Side-chain swaps in a minibinder against a Nudix hydrolase domain-containing protein

The target was a Nudix hydrolase domain-containing protein, with this sequence: MSAGILLYRIDGAGVLEVWIVHPGGPYWTGKDEAAWSIPKGVYGDDEDPFAVALREFEEECGMTAPAVDYEMLGRFKQPSGKIVTVYAAETAADLAFVGSNTFDLEWPPRSGKVQSFPEVDDARWFPLAVADVKLVKGQRPILARLRERVHAAGRSSAGTPGSGTEDAGK

The starting design was an 82-residue minibinder: MEDFDLEKEYEELSKIYKEKGIEELFKYMEKNYSIEDLEYFVRLYPQLEKMKKLPEDNFYLMKVFALIGYLAQKALEKKKKQ

Predicted starting complex, target first:
Amino acid sequence: MSAGILLYRIDGAGVLEVWIVHPGGPYWTGKDEAAWSIPKGVYGDDEDPFAVALREFEEECGMTAPAVDYEMLGRFKQPSGKIVTVYAAETAADLAFVGSNTFDLEWPPRSGKVQSFPEVDDARWFPLAVADVKLVKGQRPILARLRERVHAAGRSSAGTPGSGTEDAGK
Amino acid sequence: MEDFDLEKEYEELSKIYKEKGIEELFKYMEKNYSIEDLEYFVRLYPQLEKMKKLPEDNFYLMKVFALIGYLAQKALEKKKKQ
Repeated sequence: MSAGILLYRIDGAGVLEVWIVHPGGPYWTGKDEAAWSIPKGVYGDDEDPFAVALREFEEECGMTAPAVDYEMLGRFKQPSGKIVTVYAAETAADLAFVGSNTFDLEWPPRSGKVQSFPEVDDARWFPLAVADVKLVKGQRPILARLRERVHAAGRSSAGTPGSGTEDAGK
Repeated sequence: MEDFDLEKEYEELSKIYKEKGIEELFKYMEKNYSIEDLEYFVRLYPQLEKMKKLPEDNFYLMKVFALIGYLAQKALEKKKKQ
């Protein structure tokens, strides 16, 4: 099971942007399309998913997660069968990628040399349409759910269906 | 800096598995890889499994590398008996 944070903002032109991360290491070097992810991590049975999501953000992005109102966006089944629980929040925070924790991998292949690589090597705000192209395909429903929730909130509460009960968009 | 193109090897092995099945994949691996290559495939999957940032929608890729590791171990056992 995994838990992650989807931070978003709406810029002065009304454009919805999301904060996403690029995985580090040699398997991901030079891969941009369908390669990015929300910041997230795996957690054990005794852990609170929200606390894990905040911890993984800090580890992967090098900064404390913004102190804002988070809401569960949903639980999203990935192609692997794993579930990602996503917490979303709007923030005005000036986010900047400052560094990430690391992992070890034998590289080059067959070398016997174990090297250390960052878990995340880049993180940025992207307009939602751009993020949709950059995210791993299994996470696209997460963006669709965010779009629906933000749209519902911006069009008035009267007569608008709740966004959290609808299927993720295709 | 590249001595061994893992993506290229994966593509070839995956194609053989899809087109010809497990037995032909094993025969190919036994014939076409050194002991050193086979030993690398055996240790590779556990390292990949521990990585937090593998593409989650690459479930098929992880299955193929698990199979490749298993078959590499069996090929090594067979070569050591010969």

All structures were predicted, and every statement about binding was inferred from them rather than measured.

The first mutant, with the binder swaps F4->Y, R43->T and E56->Q, was predicted to bind far less tightly than the starting design, which remained the working design. F4 had rested against target P109 and R110, while R43 and E56 had formed salt bridges to target E106 and K40, respectively. Removing those charges may have been costly, but the mutant could not be placed reliably on the target.

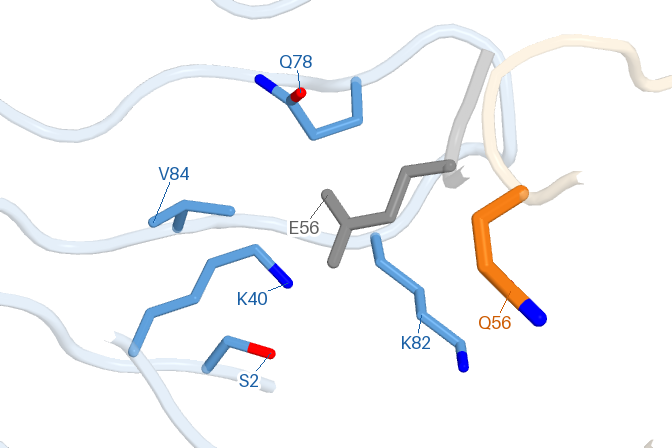
Binder E56->Q near target K40, Q78 and K82, with the mutant laid onto the earlier pose, the old side chain gray, the new one orange and target residues blue. The close-ups each come from a single predicted structure, whose polar contacts are dashed; the text follows the consensus of the predictions, so the two can differ.

The mutant carrying K18->E, N58->H and L61->E showed stronger predicted binding and became the working design. None of the old side chains had made steady contact. Now H58, in a loop, lay against target W28 and A35 and hydrogen-bonded to the A35 backbone, and binder K52 gained a backbone hydrogen bond to target E119. E61 only grazed target Y27 and W28, and E18 made no steady contact. Histidine, whose ring can both pack and hydrogen-bond, was therefore the likeliest contributor.

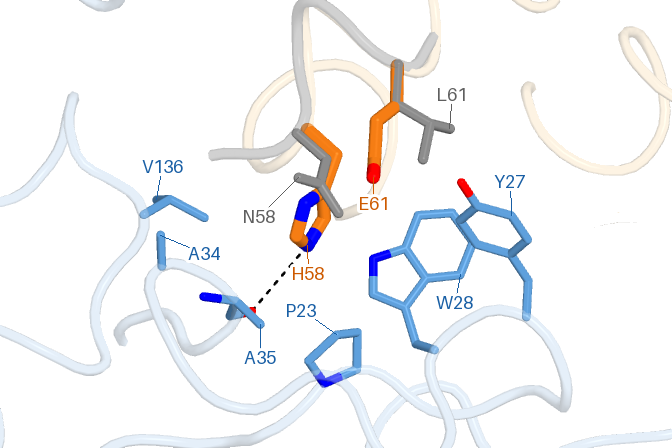
Binder N58->H and L61->E near target Y27, W28 and A35, with the old binder laid onto the new pose.

With D3->E and F59->P in place, the binder was predicted to fall far short of the working design. No dependable pose emerged. D3 had made no steady contact, but F59, in helix 4, had leaned on target S80. Proline removes the aromatic ring and restricts the backbone, and either change could have unsettled this region.

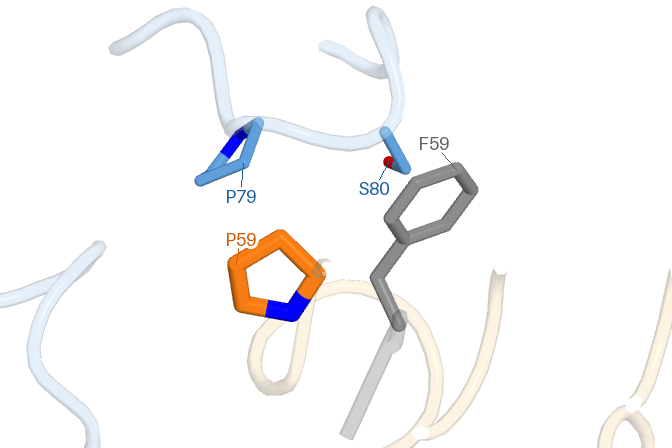
Binder F59->P near target P79 and S80.

For the P55->Y, H58->N and E61->L mutant, binding was expected to be weaker than the working design's. Position 55 made no steady contact with either side chain. N58 merely brushed target W28 and lost the hold on target A35, while L61 lost the light contacts of E61. This partial reversal supported the idea that the earlier gain came from positions 58 and 61.

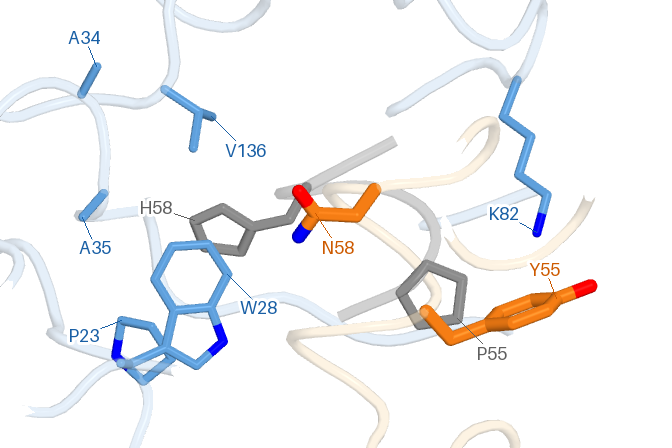
Binder H58->N and P55->Y with target W28, A35 and K82.

The F4->Y and E56->Q mutant was predicted to bind less tightly than the working design. Y4 kept contact with target P109 but not R110, which instead paired with binder E9. Binder E56 had formed a salt bridge to target K40 and a hydrogen bond to target S2, whereas Q56 only skimmed target S80 and K82. Glutamine has nearly the shape of glutamate without its charge, which probably made it a poorer partner for these lysines.

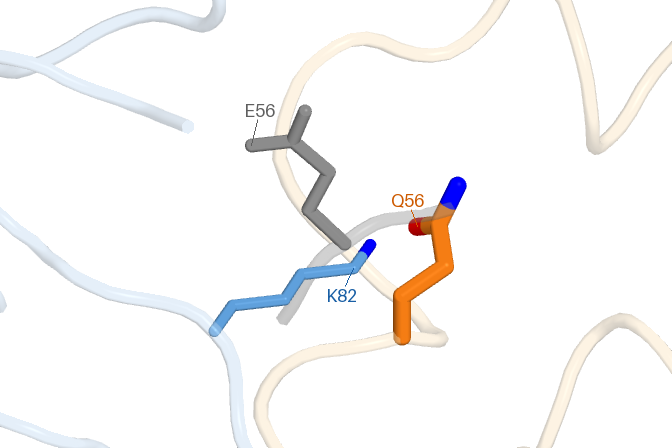
Binder E56->Q near target K82, with the old binder laid onto the new pose.

Combining L6->Y, R43->Q and K52->T gave far weaker predicted binding, with no trustworthy placement. L6 had nestled against target Y27 and W107, R43 had paired with target E106, and K52 with target E56 and E59. Lost charge pairing or crowding by the larger tyrosine could each have contributed.

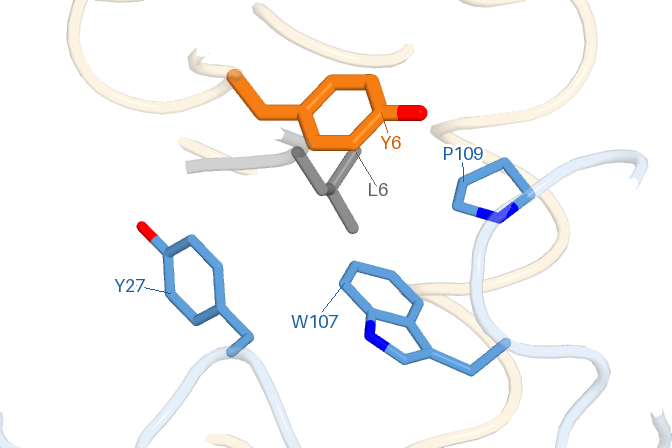
Binder L6->Y near target Y27, W107 and P109.

With Y40->F and K52->Y in place, the binder underperformed the working design in the prediction. Lacking the hydroxyl, F40 in helix 3 still met target P109 and R110 but no longer E106. Y52 gave up the lysine's salt bridges and backbone hydrogen bond and settled against target W28. The whole pose shifted, and new salt bridges from binder K53 to target E56 and E119 apparently did not compensate.

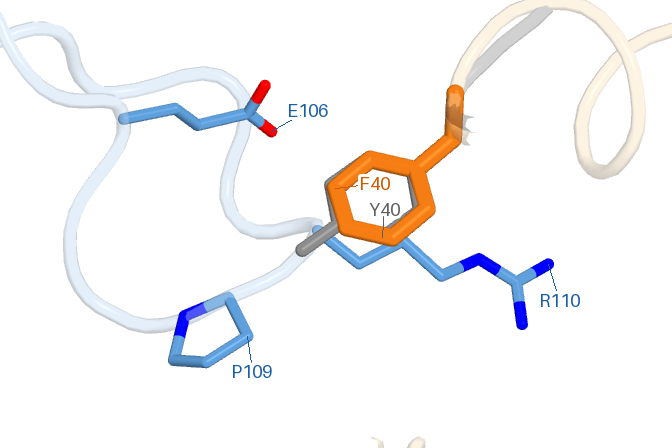
Binder Y40->F near target E106, P109 and R110, with the old binder laid onto the new pose.

For the M51->R, K53->S and H58->Q mutant, the expectation was weaker binding than the working design's. K53 had hydrogen-bonded to target S37 and the I38 backbone and formed a salt bridge to target E60. The much shorter serine bonded to target E119 instead, and Q58 kept target W28 but lost A35. R51 added hydrogen bonds and a salt bridge to target E119, so the contacts surrendered seemed to matter more than those gained.

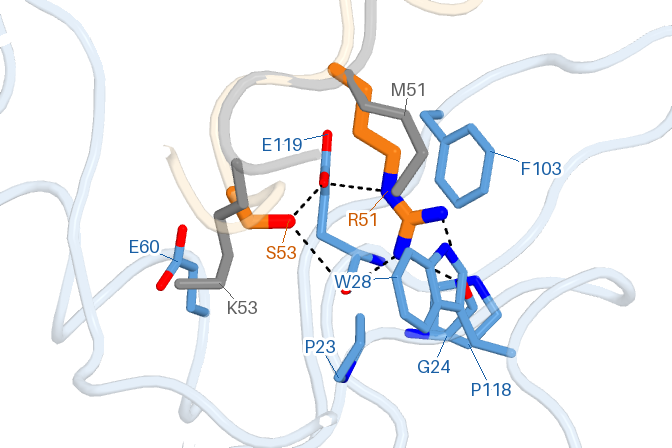
Binder K53->S and M51->R with target G24, E60, F103 and E119.

The M51->N, K53->R and L54->F mutant was predicted to bind more tightly and became the working design. R53 preserved the lysine's links to target S37, I38, E60 and V120, without its close approach to the like charge of target K40. N51 still lay against target F103, and F54, like the leucine before it, against target W28. Less repulsion or better packing between aromatic rings might have helped, but the contacts changed too little to single out a cause.

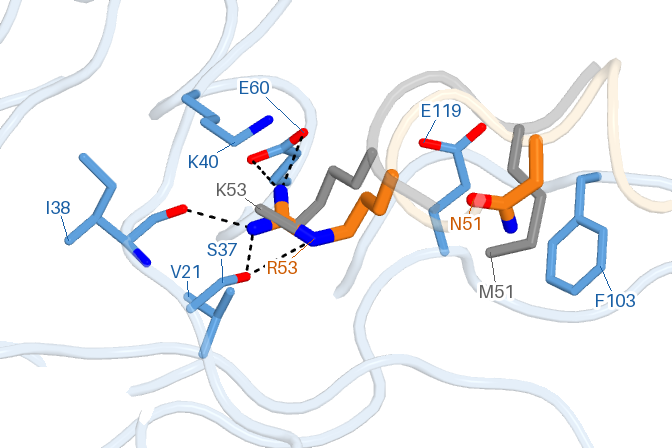
Binder K53->R and M51->N with target S37, I38, K40, E60 and F103.

The mutant with F4->M, E7->Y and F65->I showed predicted binding on par with the working design and was not carried forward. M4 let go of target P109 and R110, while Y7, in helix 1, extended that position's contact from target K31 to Y27 and W28. I65 touched target Y27 as the phenylalanine had. Gains and losses may have roughly cancelled.

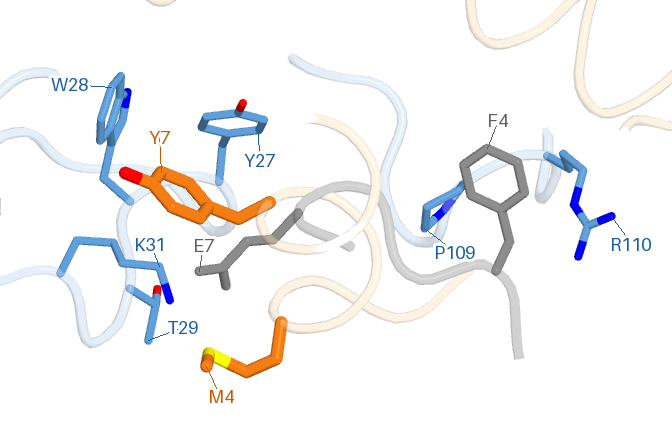
Binder E7->Y and F4->M with target Y27, W28, K31, P109 and R110.

With D37->Y, E56->Q and F65->V in place, the binder was predicted to perform far below the working design. Y37 still touched target R110 but could not replace the aspartate's salt bridge. Binder E56 had by now paired with target K82 and hydrogen-bonded to target S80, and Q56 made only glancing contacts. The small V65 no longer held target Y27. Each swap removed an interaction, so the blame could not be apportioned.

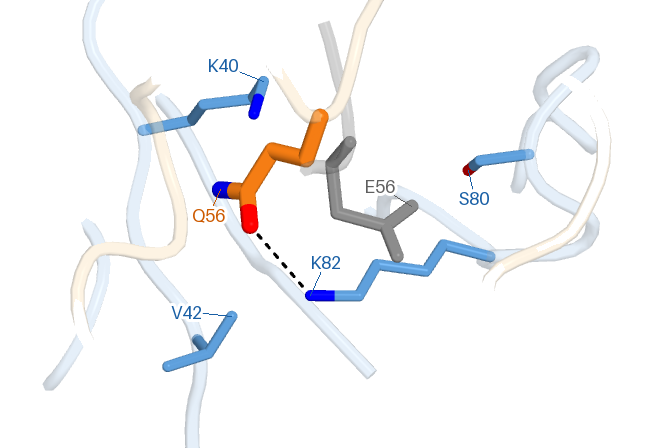
Binder E56->Q near target K40, V42, S80 and K82.

For the Y40->W and L48->R mutant, binding was expected to be far weaker, and its position on the target was uncertain. Y40 had fitted against target E106, P109 and R110, where tryptophan may have been too bulky. L48 had lightly touched target L105, a nonpolar neighbor that offers little to a charged arginine.

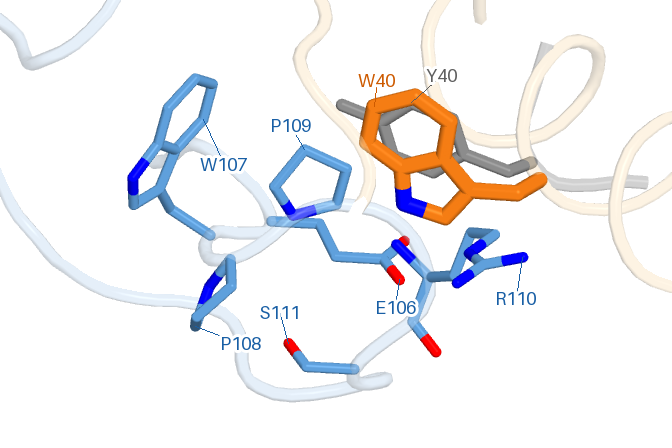
Binder Y40->W near target E106, P109 and R110, with the mutant laid onto the earlier pose.

The R53->K and A75->V mutant was predicted to bind more tightly and took over as the working design. K53 retained the salt bridge to target E60 and the hydrogen bond to the target I38 backbone, though not the one to S37. Binder N51 gained a hydrogen bond to the target E119 backbone as binder K52 lost its bond to that residue, and binder H58 reached target P23. Position 75, in helix 4, made no steady contact before or after. These small exchanges did not clearly explain the gain.

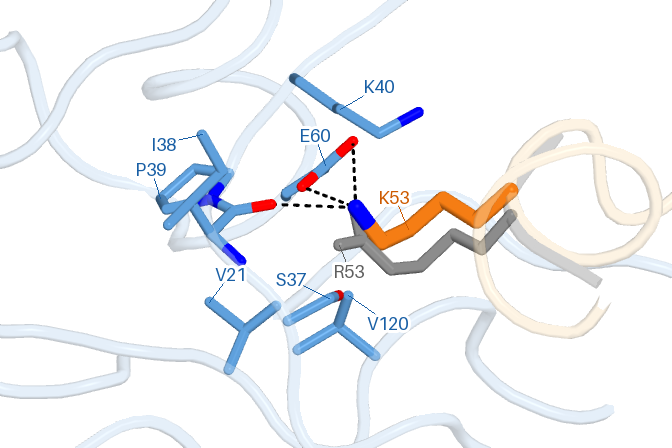
Binder R53->K near target S37, I38, E60 and V120.

Together, E2->N, Y10->E and L44->M gave far weaker predicted binding than the working design, and no reliable pose. The original residues had only grazed target R110, Y27 and L105, respectively, so direct contacts explained little. Replacing the aromatic Y10 with a charged residue may have disturbed the binder's own packing.

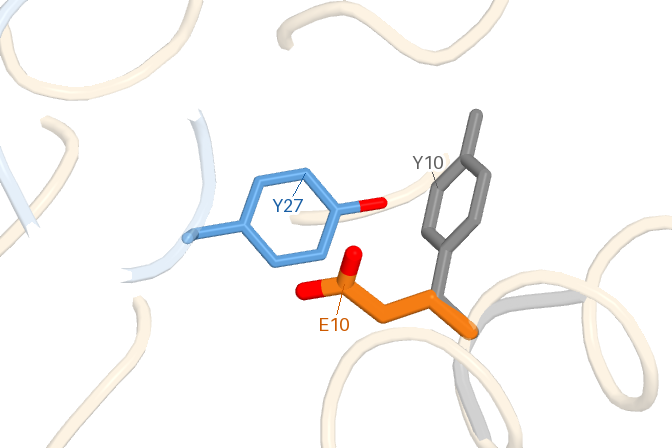
Binder Y10->E near target Y27, with the mutant laid onto the earlier pose.

With D3->E, E56->Q and H58->Y in place, the binder was predicted to lag far behind the working design and could not be positioned with confidence. D3 had made no steady contact. Glutamine removed the charge that had paired with target K82, and tyrosine may have been too large for the histidine's niche among target P23, W28 and A35.

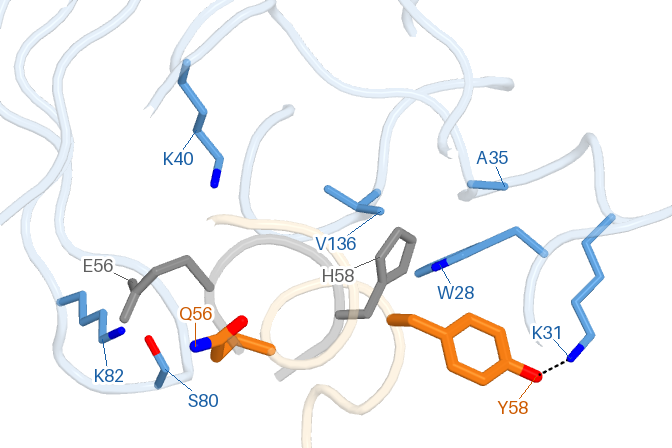
Binder H58->Y and E56->Q with target W28, A35, S80 and K82.

For the L6->F, E7->D and N51->M mutant, far weaker binding was expected than for the working design. F6 kept target Y27 but lost W107. The shorter D7 lost the salt bridge to target K31, suggesting that reach mattered as well as charge. M51 still met target F103 but made no hydrogen bond to target E119. Farther away, the salt bridge from binder E56 to target K82 also disappeared.

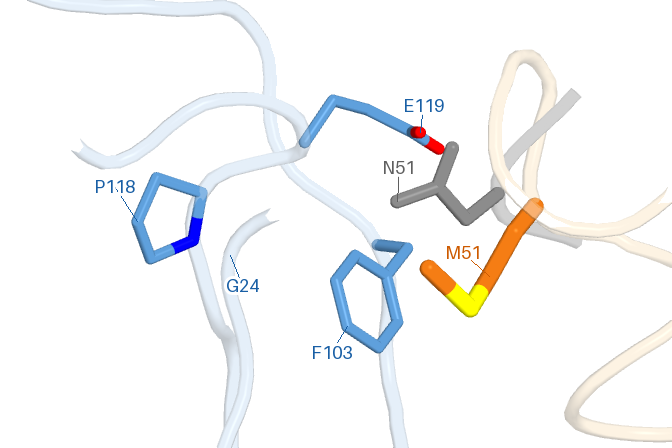
Binder N51->M near target F103 and E119.

The Y40->R, R43->K and E56->L mutant was predicted to bind far less tightly than the working design, with no credible pose. Arginine put a positive charge where Y40 had lain against target R110, inviting repulsion. Lysine kept the charge that had paired with target E106 but changed its geometry, and leucine could make neither of the glutamate's polar links to target S80 and K82.

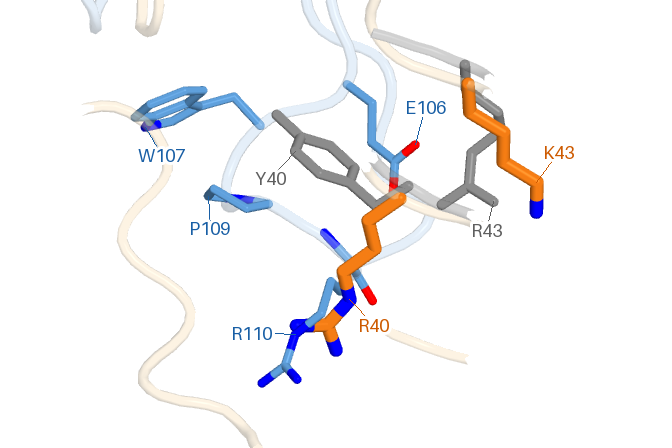
Binder Y40->R and R43->K near target E106, P109 and R110, with the mutant laid onto the earlier pose.

The mutant bearing F4->H, E36->D and F59->Y showed far weaker predicted binding than the working design. H4 left target P109 and R110 and only brushed W107, and the shorter D36 scarcely reached target R110. Y59 kept its predecessor's contacts with target P79 and S80. The damage thus seemed likelier to stem from positions 4 and 36, although binder N51 also lost its hydrogen bond and binder H58 its contact with target P23.

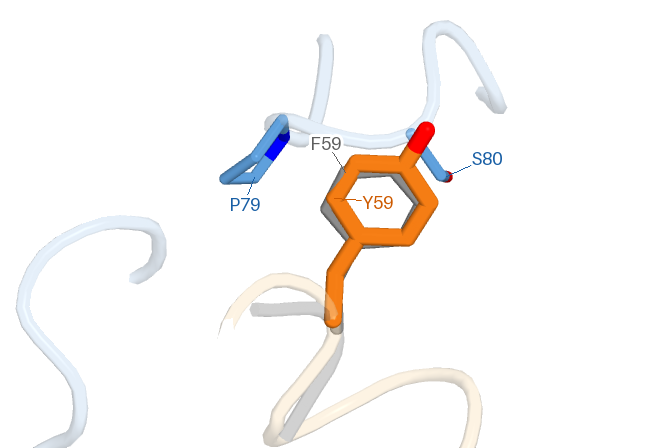
Binder F59->Y near target P79 and S80.

The best design overall was the working design reached with R53->K and A75->V: MEDFDLEKEYEELSKIYEEKGIEELFKYMEKNYSIEDLEYFVRLYPQLEKNKKFPEDHFYEMKVFALIGYLAQKVLEKKKKQ

It differed from the start by K18->E, M51->N, L54->F, N58->H, L61->E and A75->V, position 53 having returned to lysine. Its predicted binding was far stronger than the starting design's, and its interface was modelled with confidence.

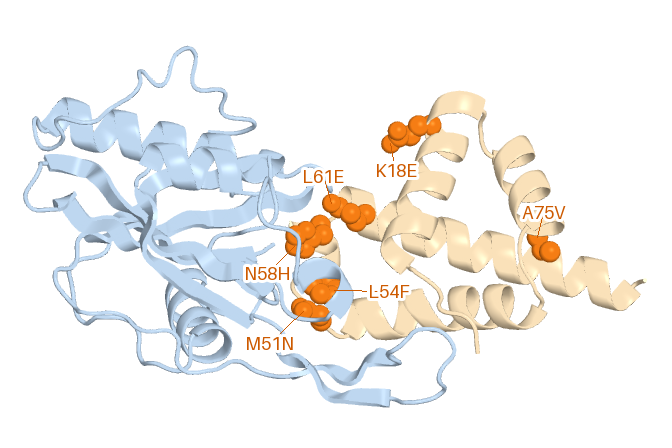
The final complex, with the target pale blue, the binder pale orange and the side chains that differ from the start as orange spheres.

The predictions favored a binder whose loop from 51 to 58 combined polar anchors with ring contacts, although no swap was tested alone. They favored a long positive side chain at 53, lysine or arginine, to reach target E60, and acids at 56 and 57 to pair with target K82 and K40. Around these sat asparagine at 51 against target F103 and E119, and phenylalanine at 54 and histidine at 58 against target W28.

Beyond that loop, the predictions favored surrounding target P109 and R110 with the binder's aromatic F4 and Y40 and acidic E36 and D37, and pairing binder R43 with target E106 and binder E7 with target K31. Nonpolar L6 and F65 covered target Y27, and aromatic F59 and Y60 covered target P79. The changes they disfavored, always in combination with others, were neutralizing or shortening salt-bridge partners, enlarging the side chains at 6, 40 or 58, and placing proline at 59.